A binder at this site had to cover exposed hydrocarbon spread over strands, loops and short helices, while living beside acidic and basic side chains that are costly to strip of water. The target was a GreA/GreB C-terminal domain-containing protein from Bacillales, and the binder a 66-residue minibinder. All structures and binding outcomes here were computed, and none was checked by experiment.

Target sequence: MNHSNLSREFYAQQLVYIDENIKDLTTLYLSSTPIQDRIKHFFNLYVLEVEELLSENGKKGFISLFHKVFIGTKVTVLLEEDNETEDFVICLPEQSNPDSGFISFLSPVGRQLLLRNLGEQLLLKIPTGDLQVTIRDISYVGDLLEMEERYKEA

Starting binder: MSELERDAVRYAKAFLSGFGDIEAEEEEDSEEARYYRELRERLLEYLRETGARLNLRAILALARAR

Folding the sequences together gives this model.
Amino acid sequence: MNHSNLSREFYAQQLVYIDENIKDLTTLYLSSTPIQDRIKHFFNLYVLEVEELLSENGKKGFISLFHKVFIGTKVTVLLEEDNETEDFVICLPEQSNPDSGFISFLSPVGRQLLLRNLGEQLLLKIPTGDLQVTIRDISYVGDLLEMEERYKEA
Amino acid sequence: MSELERDAVRYAKAFLSGFGDIEAEEEEDSEEARYYRELRERLLEYLRETGARLNLRAILALARAR
Repeated sequence: MNHSNLSREFYAQQLVYIDENIKDLTTLYLSSTPIQDRIKHFFNLYVLEVEELLSENGKKGFISLFHKVFIGTKVTVLLEEDNETEDFVICLPEQSNPDSGFISFLSPVGRQLLLRNLGEQLLLKIPTGDLQVTIRDISYVGDLLEMEERYKEA
Repeated sequence: MSELERDAVRYAKAFLSGFGDIEAEEEEDSEEARYYRELRERLLEYLRETGARLNLRAILALARAR
């Protein structure tokens, strides 16, 4: 289901969400003031990227949603050492369900994947060490996330 | 399920949900950070004892455990 107007609405609402909630969310999920400040600065940059996304000539959807990881994208990651892939949907904290690959944008994995580019290689920090991974695919899935929000209003 | 496995599962779930923040655990001196540091050590101990590979897939499998 391809709904370019829905993706514009999704990211416009996301800017409002971040503006209203990011301070409280970082306090809730991150206990260290230096880390909270670091994450706050990161999300200032993230907001600029979303604003640039919304400035695209988006007649047929946003091209950047296939090239860069945003909240509301599904990311396929190649685990280089295992030559296997994993899918993650980067979502809001309340939508997190690790069993299905839905991870919060504030989680360690989610934060490390945000704004990464398609094809980018990175060292993903996990509890057991660093893993070399490659971003193999990025796709918009915000419509699935928005369907829950709309039903709450009914 | 042993206490060690239960702790390992708890940390794996926390790491994927946003609570098990490795940077905070290494940089902070708080009760919460100490708690998660201890759980992370239990995860590492569990993986070593079971012979599991120390990779993301092993952590994901633990997070999906009942």

Below, mutated residues always belong to the binder and their contact partners to the target.

The first variant combined Ile22Leu, at a loop residue resting on Ile126 and Pro127, with Arg64Trp, at a helix 3 residue lying against Asp99. Engineered into the starting design, the pair loosened predicted binding. No reliable pose emerged. Trading a cation for a bulky ring beside an acid may have hurt, though the two mutations could not be separated.

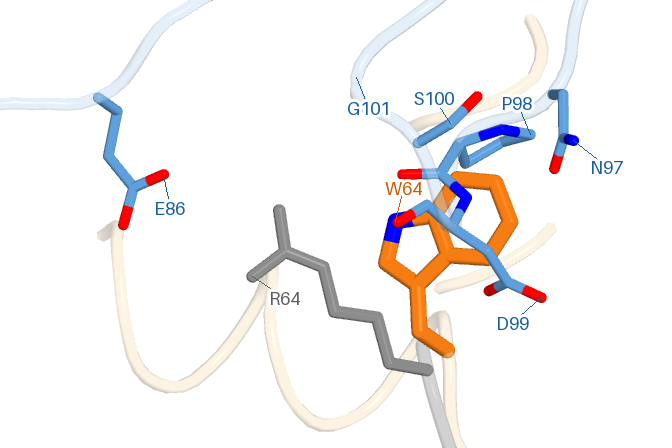
Arg64Trp laid onto the earlier pose near target Glu86, Pro98 and Asp99, with the old side chain gray, the new one orange and target residues blue. Only one of the repeated predictions is pictured each time, with dashes for its possible hydrogen bonds; a bond that most other predictions lack is treated as absent in the text.

Glu27Asp shortened a loop residue that formed a salt bridge with Arg38, and Ile59Tyr replaced a helix 3 contact with Ile126 and Pro127. The takeaway was that modelled binding deteriorated sharply. The complex could not be placed with confidence, perhaps because a phenol was too large for the space beside Pro127.

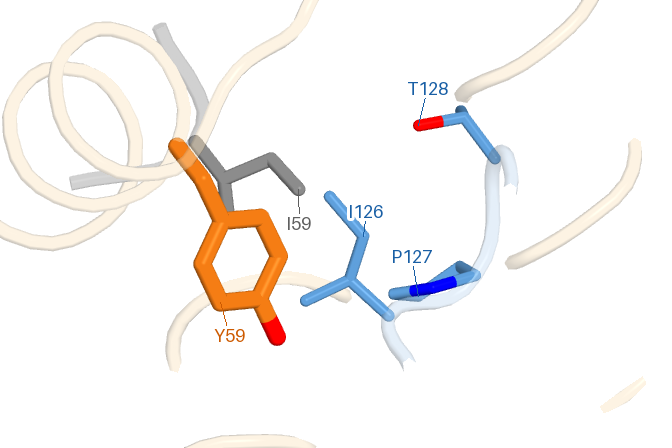
Ile59Tyr by target Ile126, Pro127 and Thr128.

Ile59Phe revisited that position alongside Phe15Ile, which removed a helix 1 ring spanning Pro108, Val109, Ile126 and Pro127. With both in place, the target was predicted to be engaged worse than by the running best. The pose was again uncertain. Isoleucine probably could not span both target segments, and position 59 may have had no room for a ring.

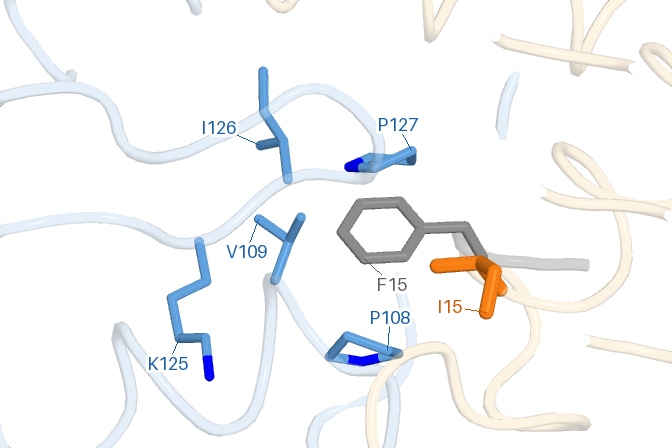
Phe15Ile among target Pro108, Val109, Ile126 and Pro127.

Next came Ser17Asp, Glu27Leu, Ser30Tyr and Leu56Ile. Ser17 had grazed Tyr29, Ser104 and Ser107, Glu27 had paired with Arg38, Ser30 had no regular partner, and Leu56 in helix 3 had covered Leu79, Phe88 and Ile126. Under this variant, the predicted interaction was essentially unaffected, and the starting design was kept. Asp17 hydrogen-bonded to Ser96, Leu27 met Ser32, Tyr30 stayed free, and Ile56 exchanged Phe88 for Leu131. Both salt bridges to Arg38 vanished, suggesting that they were dispensable.

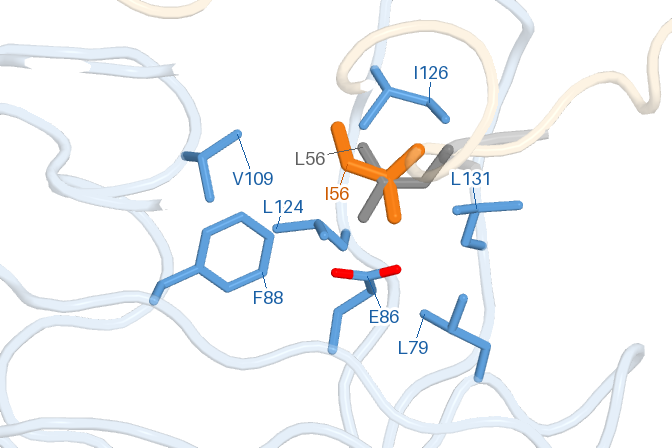
Leu56Ile among target Leu79, Phe88, Ile126 and Leu131.

Leu16Phe and Ser17Lys altered helix 1, where Leu16 had touched Pro98 and Ser17 made only glancing contacts. With them came Ala24Gly, at a loop residue skimming Ile35, and Asn55Pro, which removed a hydrogen bond to Asp82. Engineered into the running best, the set greatly tightened predicted binding and was carried forward. In a shifted pose, Phe16 reached Ile103 and Val109 as well as Pro98, Lys17 lay against Ser96, Gly24 brushed Pro34, and Pro55 met Thr128. The ring plausibly buried more nonpolar surface, and proline may have steadied the start of helix 3, but no single mutation could be credited.

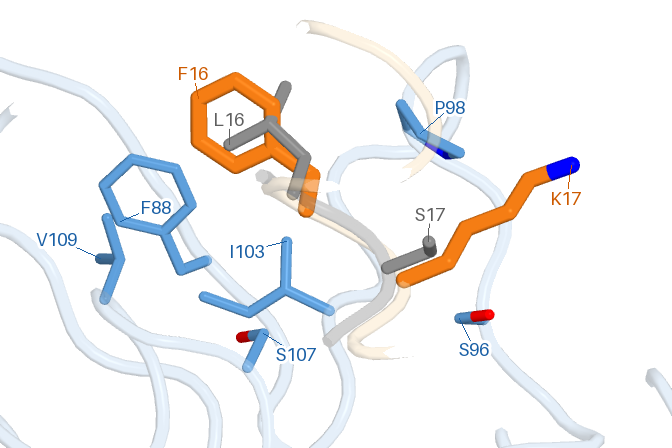
Leu16Phe and Ser17Lys near target Ser96, Pro98, Ile103 and Val109.

Phe16Arg, Glu23Asp, Leu43Asn and Leu47Met followed. Phe16 had covered its three nonpolar partners, Glu23 had touched Pro34, and in helix 2 Leu43 had rested on Pro127 while Leu47 grazed Thr128. Here the takeaway was a steep fall in computed binding. No dependable pose remained, likely because charged and polar groups had replaced two hydrophobic contacts.

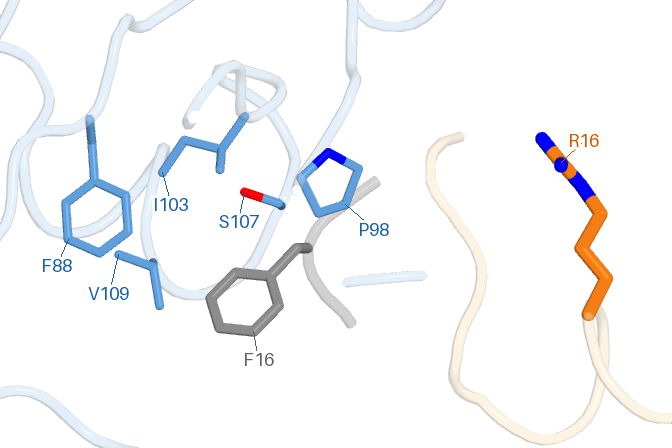
Phe16Arg laid onto the earlier pose by target Pro98, Ile103 and Val109.

Ala33Arg changed a helix 2 residue with no lasting contact, and Leu56Phe enlarged one that now touched Leu79, Ile126 and Leu131 and bonded through its backbone to Glu81. With these in place, the target was predicted to be engaged better, and this became the running best. The pose moved again. Arg33 hydrogen-bonded to the Tyr29 backbone and met Ser31, while Phe56 added Phe88 and Val109 to its nonpolar partners. The ring seemed to fill this hollow more completely than leucine or isoleucine, although Arg33 may have shared in the gain.

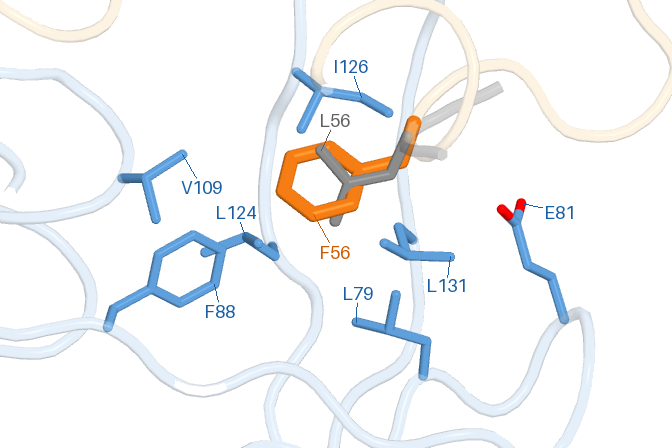
Leu56Phe among target Leu79, Phe88, Val109, Ile126 and Leu131.

Phe16Ser was then paired with Ile22Glu. Phe16 had covered Ile103 and Val109, with a backbone bond to Ser104, and Ile22 had lain against Pro108, Gln112 and Lys125. Under this variant, the predicted interaction was strongly disfavoured. The binder found no convincing position, presumably because both mutations withdrew hydrocarbon from nonpolar surface.

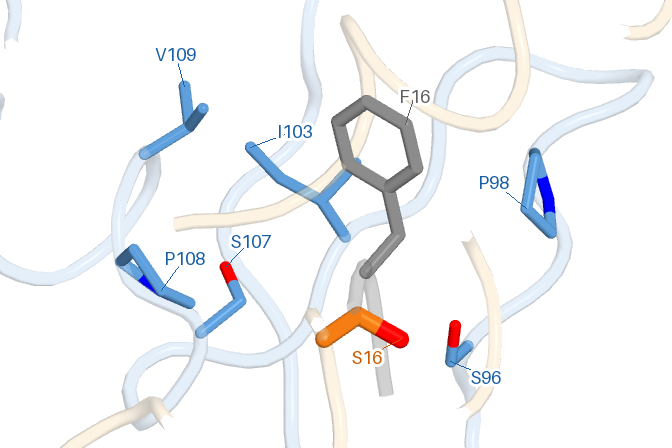
Phe16Ser laid onto the earlier pose near target Ile103, Pro108 and Val109.

Tyr11Asp and Gly20Glu put acids where a helix 1 ring had grazed Pro127 and a loop glycine had grazed Pro108. Engineered into the running best, they loosened modelled binding severely. No trustworthy pose resulted. Even light contacts may leave a carboxylate short of water, and glycine may also have been needed for the loop's turn.

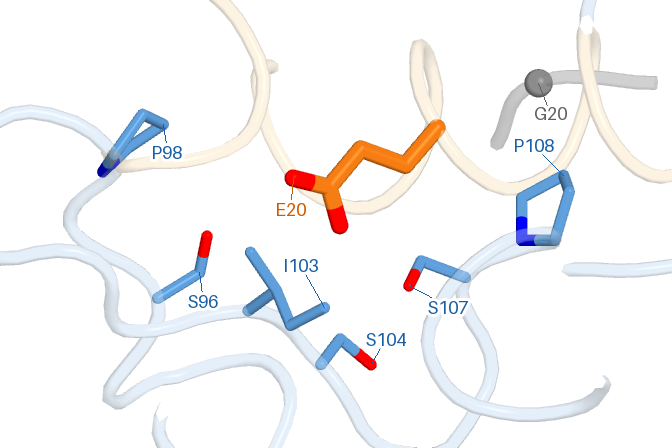
Gly20Glu laid onto the earlier pose near target Ser104, Ser107 and Pro108.

Glu25Asp shortened a loop residue touching Ile35, and Arg57Val removed helix 3's salt bridges to Asp82 and Glu86. The takeaway was that predicted binding deteriorated greatly. Asp25 lost regular contact, and Val57 only skimmed Leu79 and Asp82. Valine offered neither reach nor charge to the acidic patch, the likeliest explanation.

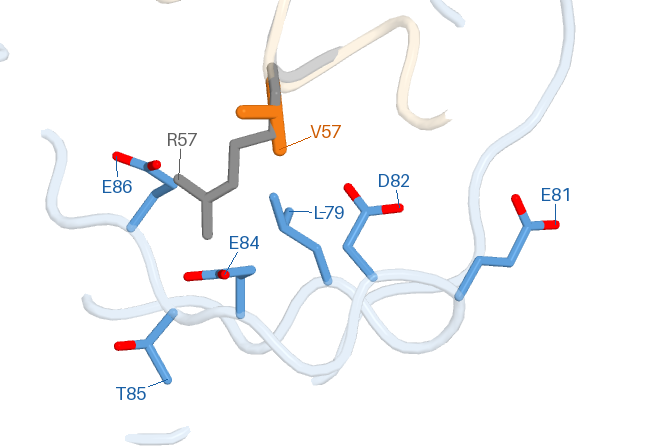
Arg57Val facing target Leu79, Asp82, Glu84 and Glu86.

Phe19Leu replaced a loop ring lying on Tyr29, and Leu44His a helix 2 residue covering Pro127 and Thr128. With both in place, the modelled target was engaged worse than by the running best. The pose shifted, Leu19 found no stable partner, and His44 kept Thr128 while hydrogen-bonding to the Pro127 backbone. That bond apparently did not repay the lost nonpolar contact.

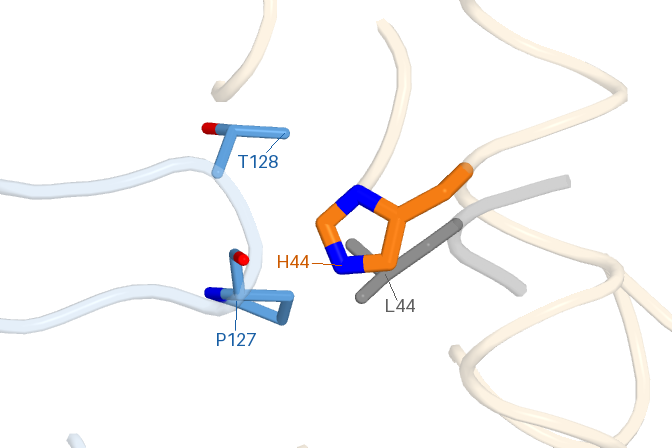
Leu44His beside target Pro127 and Thr128.

Gly20Ala added a methyl group near Pro108, while Arg33Ala removed the side chain that had reached Tyr29 and Ser31. Under this variant, the computed interaction was disfavoured. Ala20 still only brushed Pro108, Ala33 lost contact, and the binder's Phe16 and Lys17 gave up their bonds to Ser104. Either the missing arginine or a less accommodating loop could have been responsible.

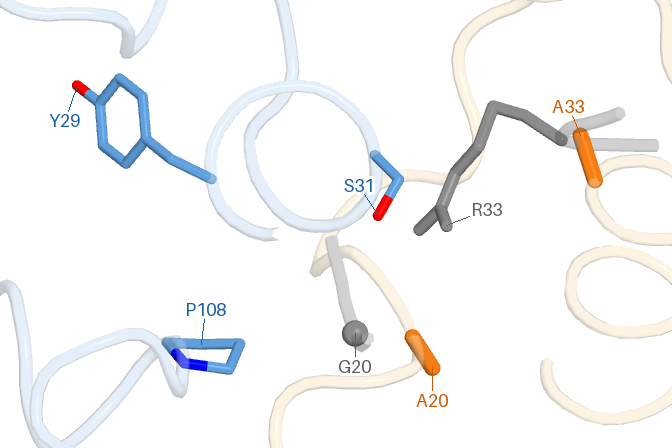
Arg33Ala and Gly20Ala with target Tyr29, Ser31 and Pro108.

Phe15Arg came with the loop mutations Asp21Asn, Glu25Met and Ser30Pro. Phe15 had covered Pro108, Val109 and Pro127, Asp21 had grazed Pro108, Glu25 had touched Ile35, and Ser30 had been free. Engineered into the running best, the set weakened predicted binding drastically. The pose was unresolved, and a charge in Phe15's nonpolar seat was the leading suspect.

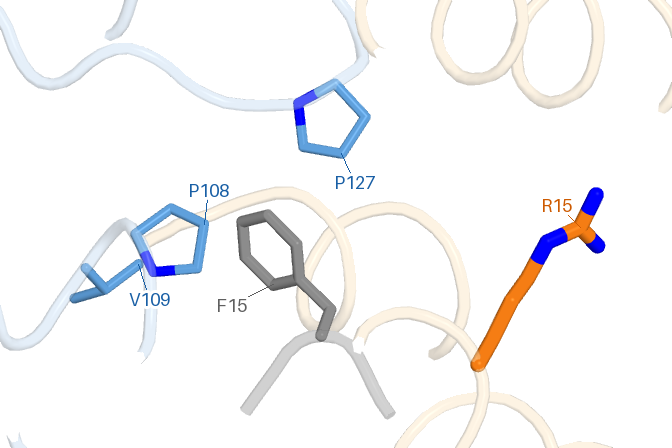
Phe15Arg laid onto the earlier pose by target Pro108, Val109 and Pro127.

Tyr11Met changed a light contact with Pro127, and Leu54Val a loop residue lying against Glu81 and Asp82. The takeaway was a large drop in modelled binding. Both new residues kept the same partners. The binder's Ser104 bonds were lost again and other contacts appeared, but these changes did not explain so large an effect.

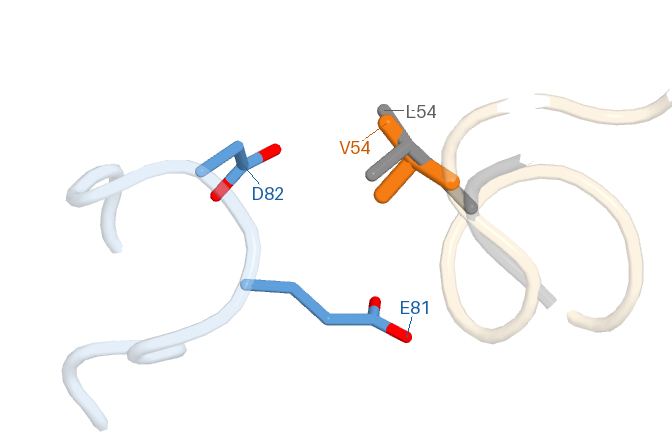
Leu54Val beside target Glu81 and Asp82.

Arg40Glu, Leu44Met and Leu47Ala altered the helix 2 face over Pro127 and Thr128, where Leu44 made the firmest contact, and Leu60Asp replaced a helix 3 residue resting on Glu86 and Phe88. With these in place, the target was predicted to be engaged far worse. No credible pose was found. Asp60 would have set an acid against another acid and an aromatic ring, one plausible cause among several.

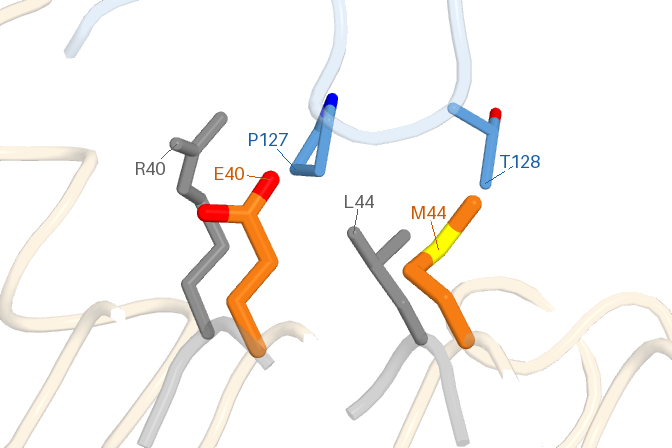
Leu44Met and Arg40Glu laid onto the earlier pose by target Pro127 and Thr128.

Lys17Val replaced a residue that touched Ser96 and bonded through its backbone to Ser104, and Glu23Met replaced a loop acid by then without a regular partner. Under this variant, the predicted interaction was favoured, and it became the running best. Val17 lay against Ser96 and Pro98, and Met23 reached Pro108, Lys125 and Ile126. Both appeared to extend nonpolar coverage at the edge of the interface, though neither was tested alone.

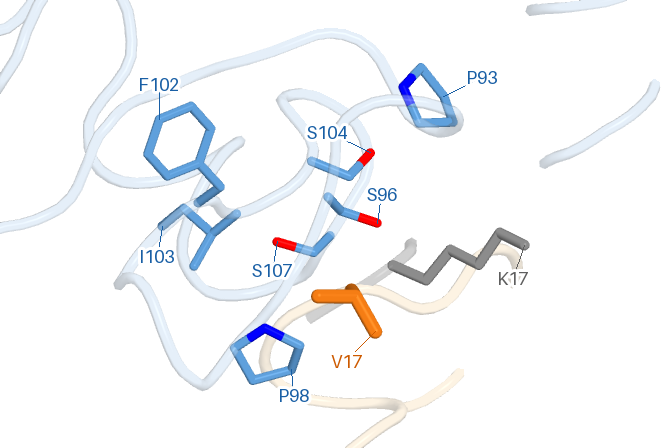
Lys17Val near target Ser96, Pro98 and Ser104.

Tyr11Ile, Phe16Ile, Pro55Tyr and Arg57Tyr came next. Tyr11 had rested on Pro127, Phe16 on Phe88, Ile103 and Val109, and Pro55 on Thr128, while Arg57 had bridged to Asp82 and Glu86. Engineered into the running best, the mutations greatly loosened computed binding. The pose could not be established. Loss of the arginine's charge and of two rings in helix 1 may both have contributed.

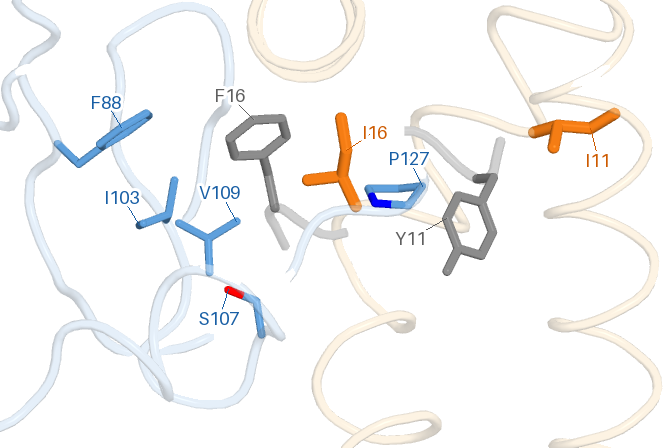
Phe16Ile and Tyr11Ile laid onto the earlier pose near target Phe88, Ile103, Val109 and Pro127.

Phe15Ile returned with Phe19Tyr, Leu47Ile and Phe56Tyr. Phe15 had spanned Pro108, Val109, Ile126 and Pro127, Phe19 had touched Leu28 and Leu106, Leu47 had grazed Thr128, and Phe56 had sat among Leu79, Phe88, Leu124, Ile126 and Leu131. The takeaway was that predicted binding deteriorated sharply. No pose was convincing. A buried hydroxyl at position 56 probably lacked a partner, compounding the smaller side chain at 15.

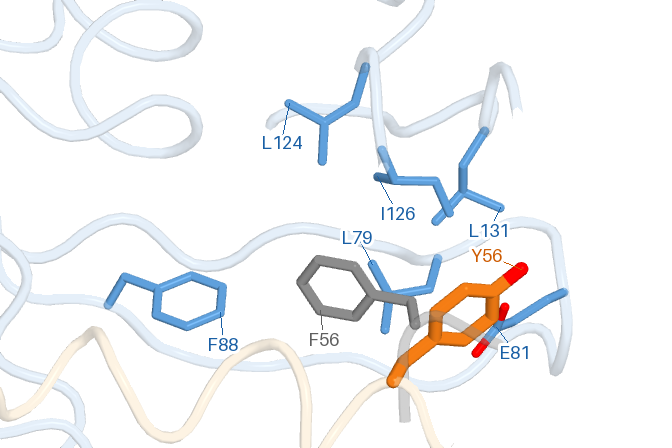
Phe56Tyr laid onto the earlier pose among target Leu79, Phe88, Leu124, Ile126 and Leu131.

The best design overall carried Leu16Phe, Ser17Val, Glu23Met, Ala24Gly, Ala33Arg, Asn55Pro and Leu56Phe. It was predicted to bind far better than the start, with a confidently modelled interface.

Final binder: MSELERDAVRYAKAFFVGFGDIMGEEEEDSEERRYYRELRERLLEYLRETGARLPFRAILALARAR

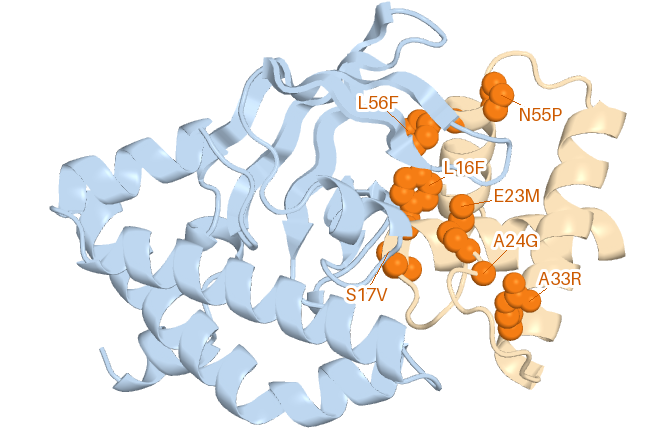
The final complex, with the target pale blue, the binder pale orange and side chains that differ from the start as orange spheres.

Because mutations always came in groups, the preferences at single positions remained inferences. The predictions favoured three phenylalanines on the binder: Phe15 across the target's Pro108, Val109, Ile126 and Pro127, Phe16 on Phe88, Ile103 and Val109, and Phe56 in the hollow lined by Leu79, Leu124 and Leu131. Around these they favoured nonpolar residues at binder positions 17, 19, 22 and 23, aliphatic ones at 43, 44 and 59 against the target's Pro127, and Leu60 over its Phe88. Positive charge suited the acidic edge, with binder Arg57 and Arg64 facing the target's Asp82, Glu86 and Asp99. Binder Tyr11, Gly20, Leu54 and Pro55 were best retained. The changes to avoid were charged or small polar groups on the hydrophobic patches, smaller side chains at 15 and 16, a hydroxyl on the ring at 56, an aromatic at 59, and loss of the arginine at 57.